# Fitting a minibinder to an archaeal polyketide cyclase

A phenylalanine sits in a loop of this archaeal polyketide cyclase, offering a partner both an aromatic ring to lean on and a backbone to hydrogen-bond with. A 63-residue minibinder was modelled against the surrounding site, and a script chose side-chain swaps to try.

Target sequence: MKSVTESCVVPKPYDVVFGFLSNFDNMPKWSTKFVQSIKTENGHTKAVTPFGEMFVRIDSDRKTGVIDIFAGPAKSEMSPAYMRIISFSNNSCGVTFTFFQWPHTTDQMWEMFCDWIKIEVGNIKKLFS

Starting binder: SLSREERETLSKFTPGQRDFLVEILRRSRPEEIPFLARAMARWFGTTPELLEKAMRILARAMQ

Predicted complex (target, then binder):
């Protein structure tokens, strides 16, 4: 099973960075390769992606800095992406973003995702610079 | 250039879906297309047959 982690350090307070990244409505501003737009239908959050419409759910915990992003073609078929925000100081925190090559992810899709995560973490760094 | 039928087939996919498929095809051998279409069809919300047809059209257009 392959894995990838991209990370950055940003000169902004933890609460600002965590609040922005844990809010689904902000995903199109940084997750630009995966999320083209967002929609909500009957209380269900979906993203318009290059694959089509995907169910998306964010489970986050401000105490730990965990932001788990689940996405998939059905609510019962989601894959997690793991984000962690780490406070360093009043105006400095780290952001990590980790993916695993789940069994349904072809090697070609995996290579595309690695390219995307690099760009998307770069977007986060730019947004908070 | 693409025929009318080929353009109609590709029109069933968004520009983003077509761009993703082009990038996948750059990383793939032609014999892998049927396998990739079956693996990705559910994510694309389409049939393996339609996705394979689109991928073969795109692959030819890239040559």
């Amino acid at each position: 099973m392959k894995s990838v982690t991209e990370s950055c350090v940003v000169p902004k307070p933890y609460d600002v960075v965590f609040g922005f990244l844990s809010n689904f409505d902000n995903m199109p501003k940084w997750s630009t390769k995966f999320v083209q737009s967002i929609k909500t239908e009957n209380g269900h959050t979906k993203a318009v992606t290059p694959f089509g419409e995907m169910f998306v759910r964010i489970d986050s915990d401000r105490k730990t800095g965990v932001i788990d992003i689940f996405a998939g073609p059905a609510k019962s078929e989601m894959s997690p992406a793991y984000m962690r925000i780490i406070s360093f100081s009043n105006n400095s925190c780290g952001v990590t973003f980790t993916f695993f090559q789940w069994p349904h992810t072809t090697d070609q899709m995996w290579e595309m995702f690695c390219d995307w995560i690099k760009i998307e973490v770069g977007n986060i760094k730019k947004l908070f610079s | 250039s693409l025929s009318r039928e080929e353009r109609e087939t590709l029109s069933k996919f968004t520009p983003g879906q077509r761009d993703f498929l082009v990038e996948i095809l750059r990383r793939s051998r032609p014999e892998e297309i049927p396998f990739l279409a079956r693996a990705m069809a559910r994510w694309f919300g389409t049939t393996p047959e339609l996705l394979e047809k689109a991928m073969r059209i795109l692959a030819r257009a890239m040559q």

That phenylalanine is the target's Phe51. At the start it met Gln17 and Phe20 from the binder's second helix, and Trp43 and Phe44 from its third.

Every structure and outcome here was computed, with nothing measured at the bench. Each candidate was built from the best design so far, called the baseline, and compared with it.

## 1. Gln17Glu and Trp43Phe

With Gln17Glu and Trp43Phe, predicted affinity was far lower, and the starting design stayed. Gln17 had hydrogen-bonded to the backbone of target Phe51, while Trp43 lay against target Phe51, Met54, Pro73 and His104. The candidate could not be placed reliably, and either the new charge or the smaller ring could have been responsible.

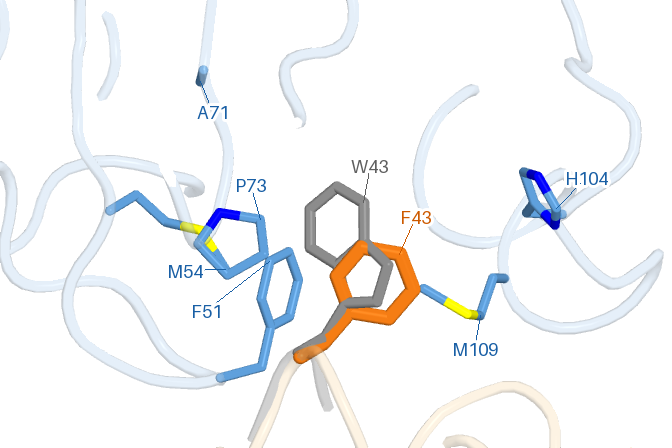
Trp43Phe near target Phe51, Met54, Pro73 and His104, with the old side chain gray, the new one orange and target residues blue. Here and below, any dashes link polar atoms that lie close in one sampled model; the text counts only contacts that most of the models share.

## 2. Gly16Met and Arg42Ser

Gly16Met and Arg42Ser were predicted to strengthen binding, and both entered the baseline. On helix 2, methionine rested against target Gln36, which glycine had only grazed. On helix 3, serine replaced a salt bridge to target Glu77 with a hydrogen bond, while Trp43 lost contact with target His104. The added packing may have helped, though this pair could not separate the two effects.

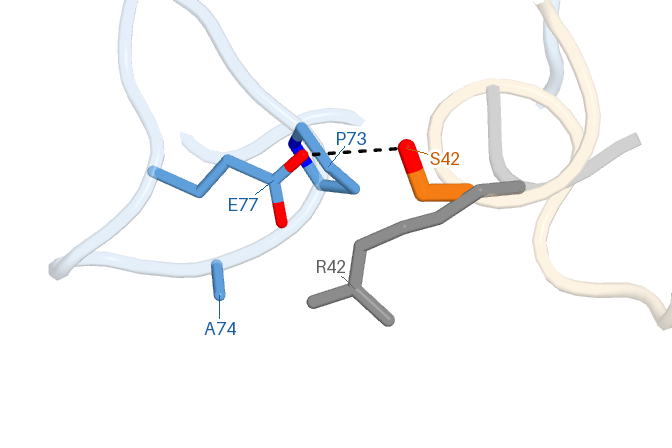
Arg42Ser beside target Pro73, Ala74 and Glu77.

## 3. Trp43Ile and Phe44Ile

Combining Trp43Ile with Phe44Ile was computed to be strongly unfavorable, so neither was kept. Both aromatic rings had touched target Phe51, with the tryptophan also reaching Met54 and Pro73. No dependable binding arrangement emerged. Isoleucine is hydrophobic too, which suggests that at least one position needed more reach or a flatter shape.

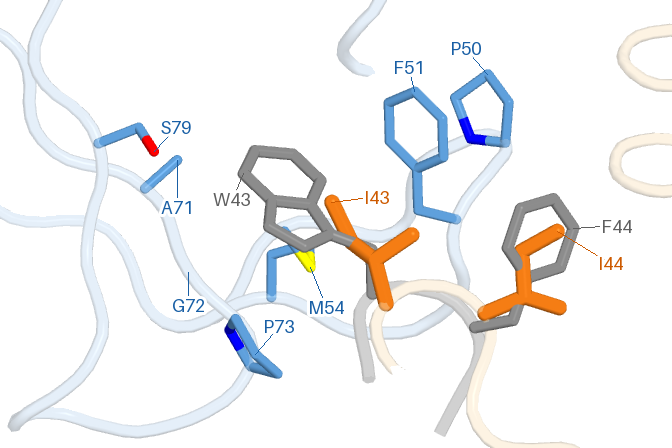
Trp43Ile and Phe44Ile with target Phe51, Met54 and Pro73.

## 4. Ser42Arg and Trp43Phe

Ser42Arg plus Trp43Phe gave much lower predicted affinity and was discarded. Arginine recovered the salt bridge to target Glu77, and phenylalanine met the same target residues as tryptophan: Phe51, Met54 and Pro73. Those contacts did not explain the drop, although a smaller ring might cover the same partners less fully.

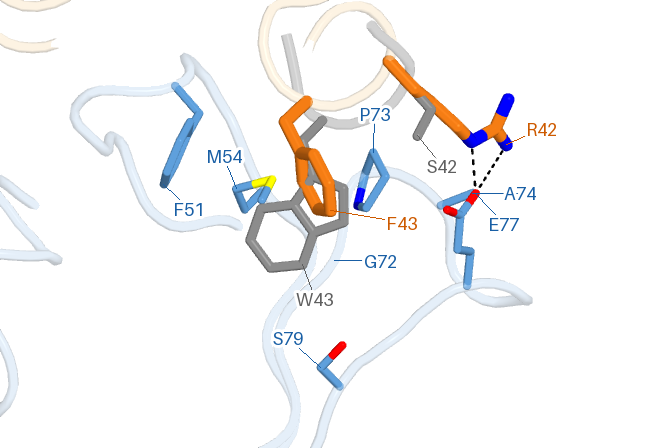
Trp43Phe and Ser42Arg among target Phe51, Met54, Pro73 and Glu77.

## 5. Glu32Gln and Ala39Gln

Two helix 3 swaps, Glu32Gln and Ala39Gln, were computed to be favorable and were carried forward. Gln39 settled against target Thr106, which alanine had scarcely reached. However, position 32 lost its hydrogen bond to target Gln108, Ile24 left target Met109 and Met112, and Phe35 left Thr106. The longer side chain at 39 or the removal of charge at 32 may have outweighed these losses.

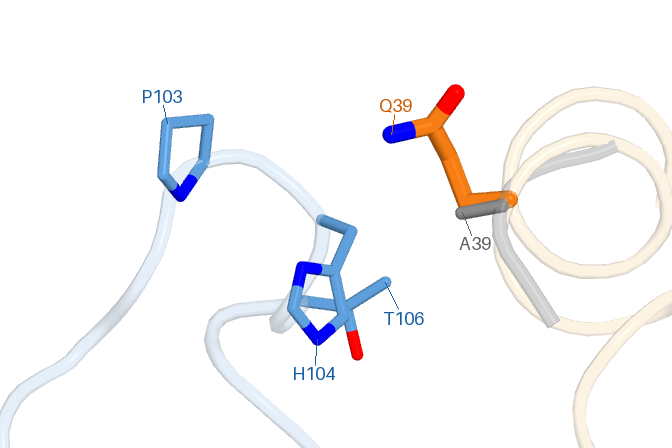
Ala39Gln next to target Pro103, His104 and Thr106.

## 6. Phe44Ser

Phe44Ser was predicted to weaken binding sharply, and the baseline held. The small, polar serine hardly reached target Phe51. Binder Gln17 also lost its hold on Phe51, shifting its hydrogen bond to the backbone of target Pro50, and a new salt bridge from Glu23 to target Lys33 did not compensate. The Phe44 ring probably helped position its neighbors as well as supplying contact itself.

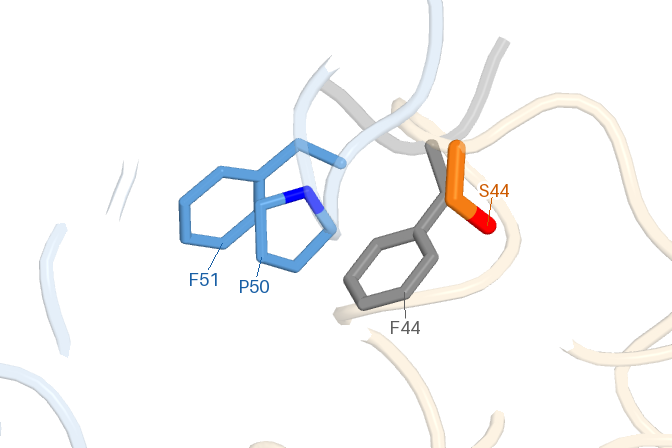
Phe44Ser facing target Pro50 and Phe51.

## 7. Gln17Val

Predicted affinity was far lower with Gln17Val, which was dropped. Glutamine had lain along target Phe51 and Gly52 and hydrogen-bonded to the Phe51 backbone. The candidate had no trustworthy modelled position, but valine's short hydrocarbon side chain cannot make that bond, a plausible reason for the loss.

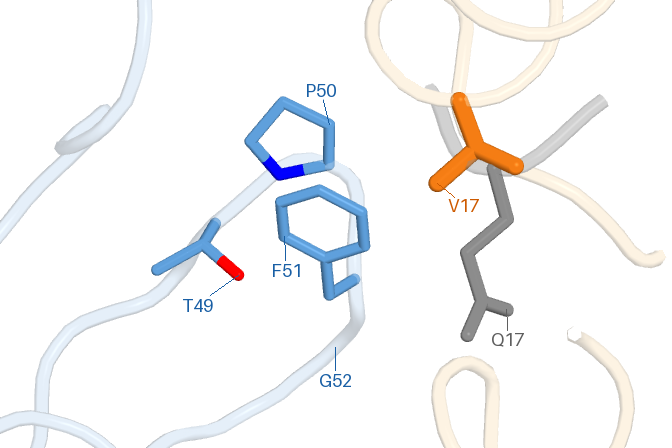
Gln17Val at the target loop from Thr49 to Gly52.

## 8. Met16Gly and Ser42Arg

Met16Gly and Ser42Arg, both returns to starting residues, were computed to be highly unfavorable and were not adopted. Methionine had covered target Gln36, Thr49 and Pro50, whereas glycine merely brushed Pro50. Arginine again formed a salt bridge with target Glu77. Lost packing and glycine's tendency to loosen helices made position 16 the likelier cause.

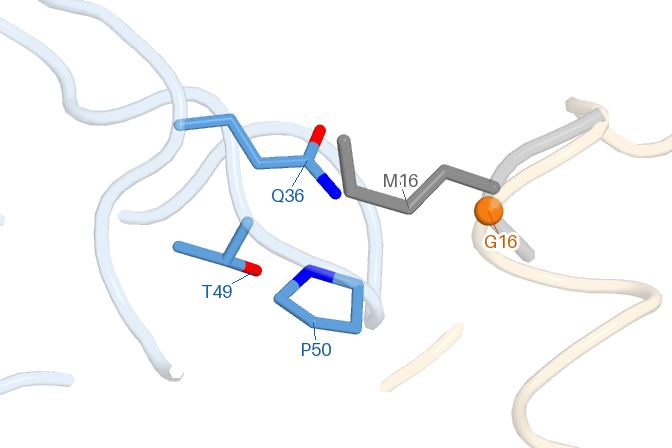
Met16Gly opposite target Gln36, Thr49 and Pro50.

## 9. Met40Gln

Met40Gln was predicted to strengthen binding greatly, making this candidate the baseline. On helix 3, glutamine kept methionine's contact with target Met109 and added Thr106. Binder Phe20 and Ile24 also gained contact with Met109, and Gln32 formed a hydrogen bond to target Gln108. An amide may suit this partly polar patch, letting both helices settle more closely.

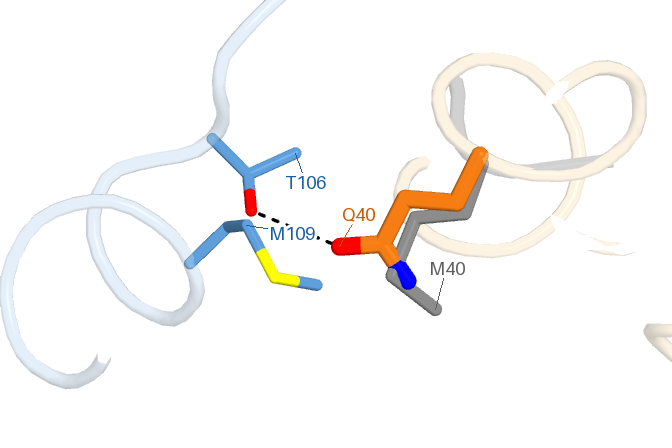
Met40Gln alongside target Thr106 and Met109.

## 10. Phe20Asp and Ser28Leu

The candidate carrying Phe20Asp and Ser28Leu had much lower predicted affinity and was set aside. Phe20 had spanned target Pro50, Phe51, Met109, Met112 and Trp116, while Ser28, in a binder loop, only skimmed target Gln108. The new placement was uncertain. Putting a charge into that hydrophobic patch seemed the greater liability, though neither swap was tried alone.

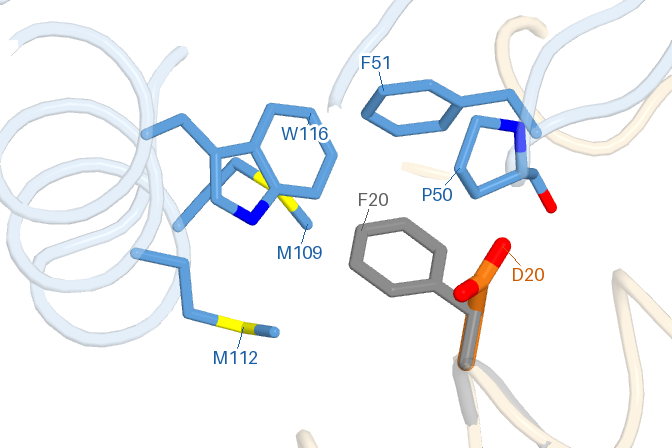
Phe20Asp, overlaid on the earlier design's pose, with target Phe51, Met109, Met112 and Trp116.

## 11. Arg27Glu and Phe44Tyr

Together, Arg27Glu and Phe44Tyr were predicted to weaken binding substantially, leaving the baseline in place. On helix 2, Arg27 had formed salt bridges with target Glu111 and Asp115 and touched Met112; glutamate met Gln108 instead. Tyrosine still lay against target Phe51. Repulsion from the acidic pair could explain the result, but tyrosine's added hydroxyl may also have carried a cost.

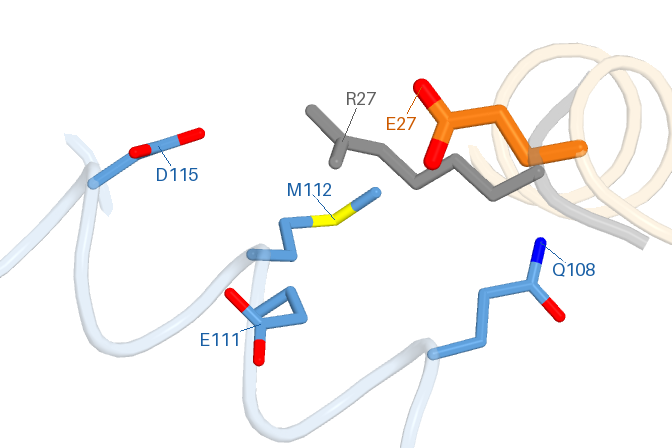
Arg27Glu near target Gln108, Glu111, Met112 and Asp115.

## 12. Trp43Thr and Phe44Tyr

Trp43Thr with Phe44Tyr was computed to be very unfavorable and went no further. In the baseline, Trp43 stretched across target Phe51, Met54, Ala71, Gly72, Pro73 and Ser79, with Phe44 also touching Phe51. No convincing complex was obtained. Threonine was probably too small for that surface, though tyrosine's share remained unknown.

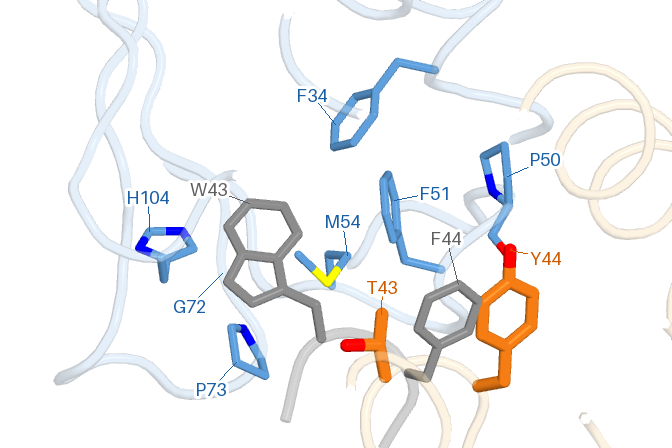
Trp43Thr and Phe44Tyr amid target Phe34, Phe51, Met54 and Pro73.

## 13. Phe44Val

On its own, Phe44Val left predicted affinity far lower, so phenylalanine stayed. Its ring had rested on target Phe51, and the valine version could not be positioned with confidence. Taken with the serine result, this suggested that hydrophobic character alone was insufficient and that the ring's size or shape mattered.

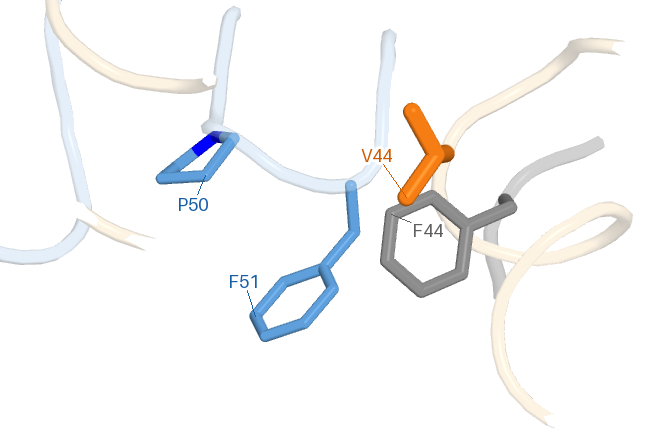
Phe44Val beside target Pro50 and Phe51.

## 14. Arg27Met

Arg27Met left predicted affinity about unchanged, and the baseline kept arginine. Methionine gave up the salt bridges to target Glu111 and Asp115, retained Met112 and added Gln108, while binder Trp43 picked up target Phe34. The salt bridges thus appeared replaceable, perhaps because new packing offset their loss.

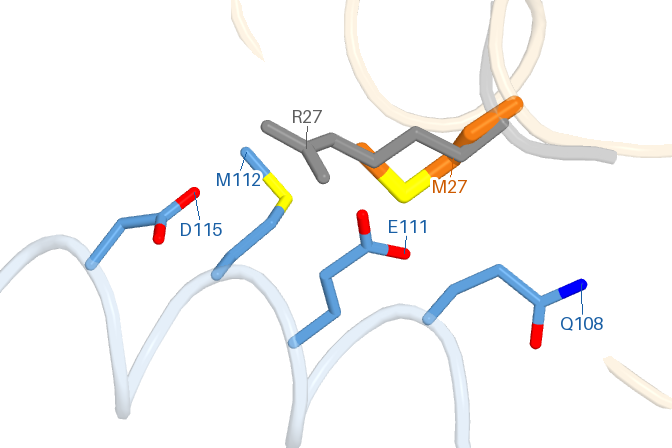
Arg27Met with target Gln108, Glu111, Met112 and Asp115.

## 15. Ser42Arg

Tried alone, Ser42Arg was computed to be roughly neutral and was not retained. A salt bridge replaced serine's hydrogen bond to target Glu77, and either seemed adequate. Although the baseline had since changed, this pointed to position 16 as the main influence in candidates 2 and 8, and to Trp43Phe in candidate 4.

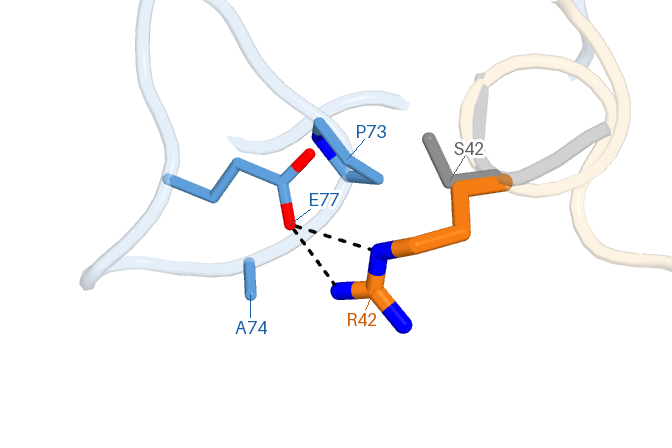
Ser42Arg next to target Pro73, Ala74 and Glu77.

## 16. Met16Leu

Met16Leu made little difference to predicted binding, so methionine remained. Leucine preserved the contacts with target Gln36 and Pro50 and added Thr49. The two side chains are similar in bulk and hydrophobicity, which probably let them cover this patch equally well.

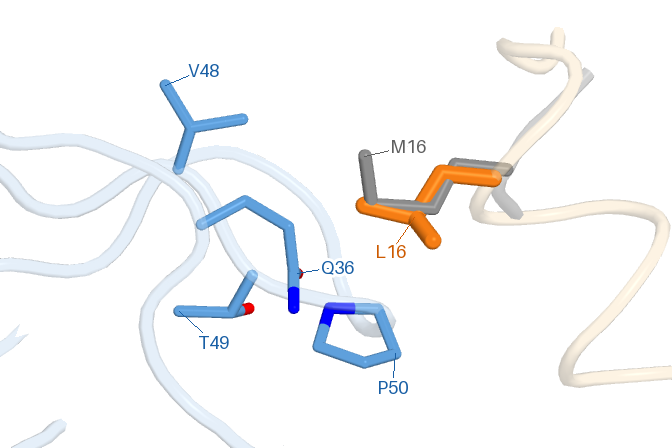
Met16Leu facing target Gln36, Val48, Thr49 and Pro50.

## 17. Met16Asn and Ser42Tyr

Met16Asn and Ser42Tyr were predicted to weaken binding considerably, and both were discarded. Asparagine traded methionine's packing for a hydrogen bond to target Gln36. Tyrosine leaned on target Pro73 and Glu77 and bonded to the latter's backbone. Meanwhile, Arg27 lost its bridge to target Glu111, and Trp43 lost target Ala71. Reduced hydrophobic cover at 16 or crowding at 42 could each have contributed.

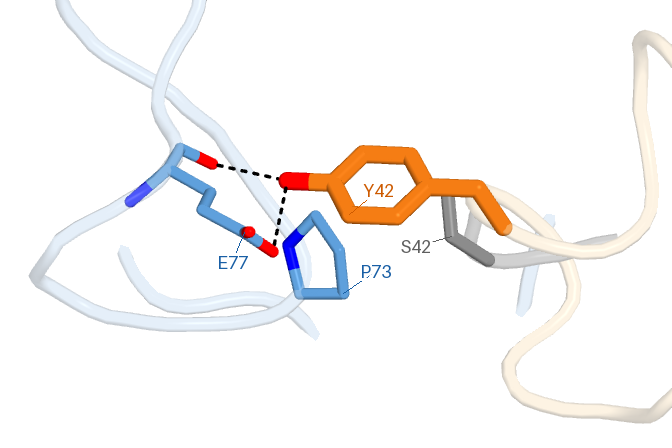
Ser42Tyr alongside target Pro73 and Glu77.

## 18. Gln32Glu and Gln40Leu

Predicted affinity was much lower with Gln32Glu and Gln40Leu, and the baseline stood. Glutamate kept the hydrogen bond to target Gln108. Leucine touched target Met109 but, like the original methionine, missed Thr106, and Trp43 lost target Ala71. This was consistent with a preference for glutamine at 40, although the charge at 32 could also have mattered.

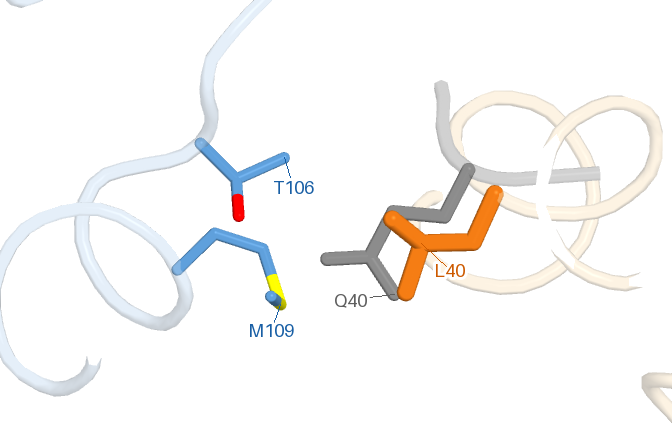
Gln40Leu near target Thr106 and Met109.

## What the target wants from a binder

The best design was candidate 9, with far higher predicted affinity than the start and a confidently modelled interface. It carried Gly16Met, Glu32Gln, Ala39Gln, Met40Gln and Arg42Ser.

Final binder: SLSREERETLSKFTPMQRDFLVEILRRSRPEQIPFLARQQASWFGTTPELLEKAMRILARAMQ

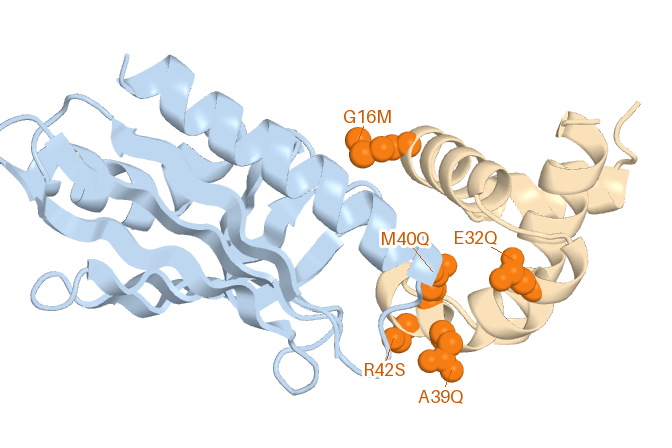
The whole final complex, with the target pale blue, the binder pale orange and side chains that differ from the start as orange spheres.

The predictions favored surrounding target Phe51 with large aromatic side chains at binder positions 20, 43 and 44, plus Gln17 to hydrogen-bond to its backbone. Single swaps supported Gln17 and Phe44 directly, while the case for Phe20 and Trp43 rested on pairs.

Around that core, they favored methionine or leucine at 16 and glutamine at 40, facing target Thr106 and Met109. Glutamines at 32 and 39 were favorable as a pair. There was more freedom at 27, where arginine or methionine served, and at 42, where serine or arginine did.

The predictions argued against shrinking the aromatic core or removing the amide at 17. Less certainly, because those swaps came in pairs, they also disfavored acidic residues at 20, 27 and 32, glycine or asparagine at 16, and leucine at 40.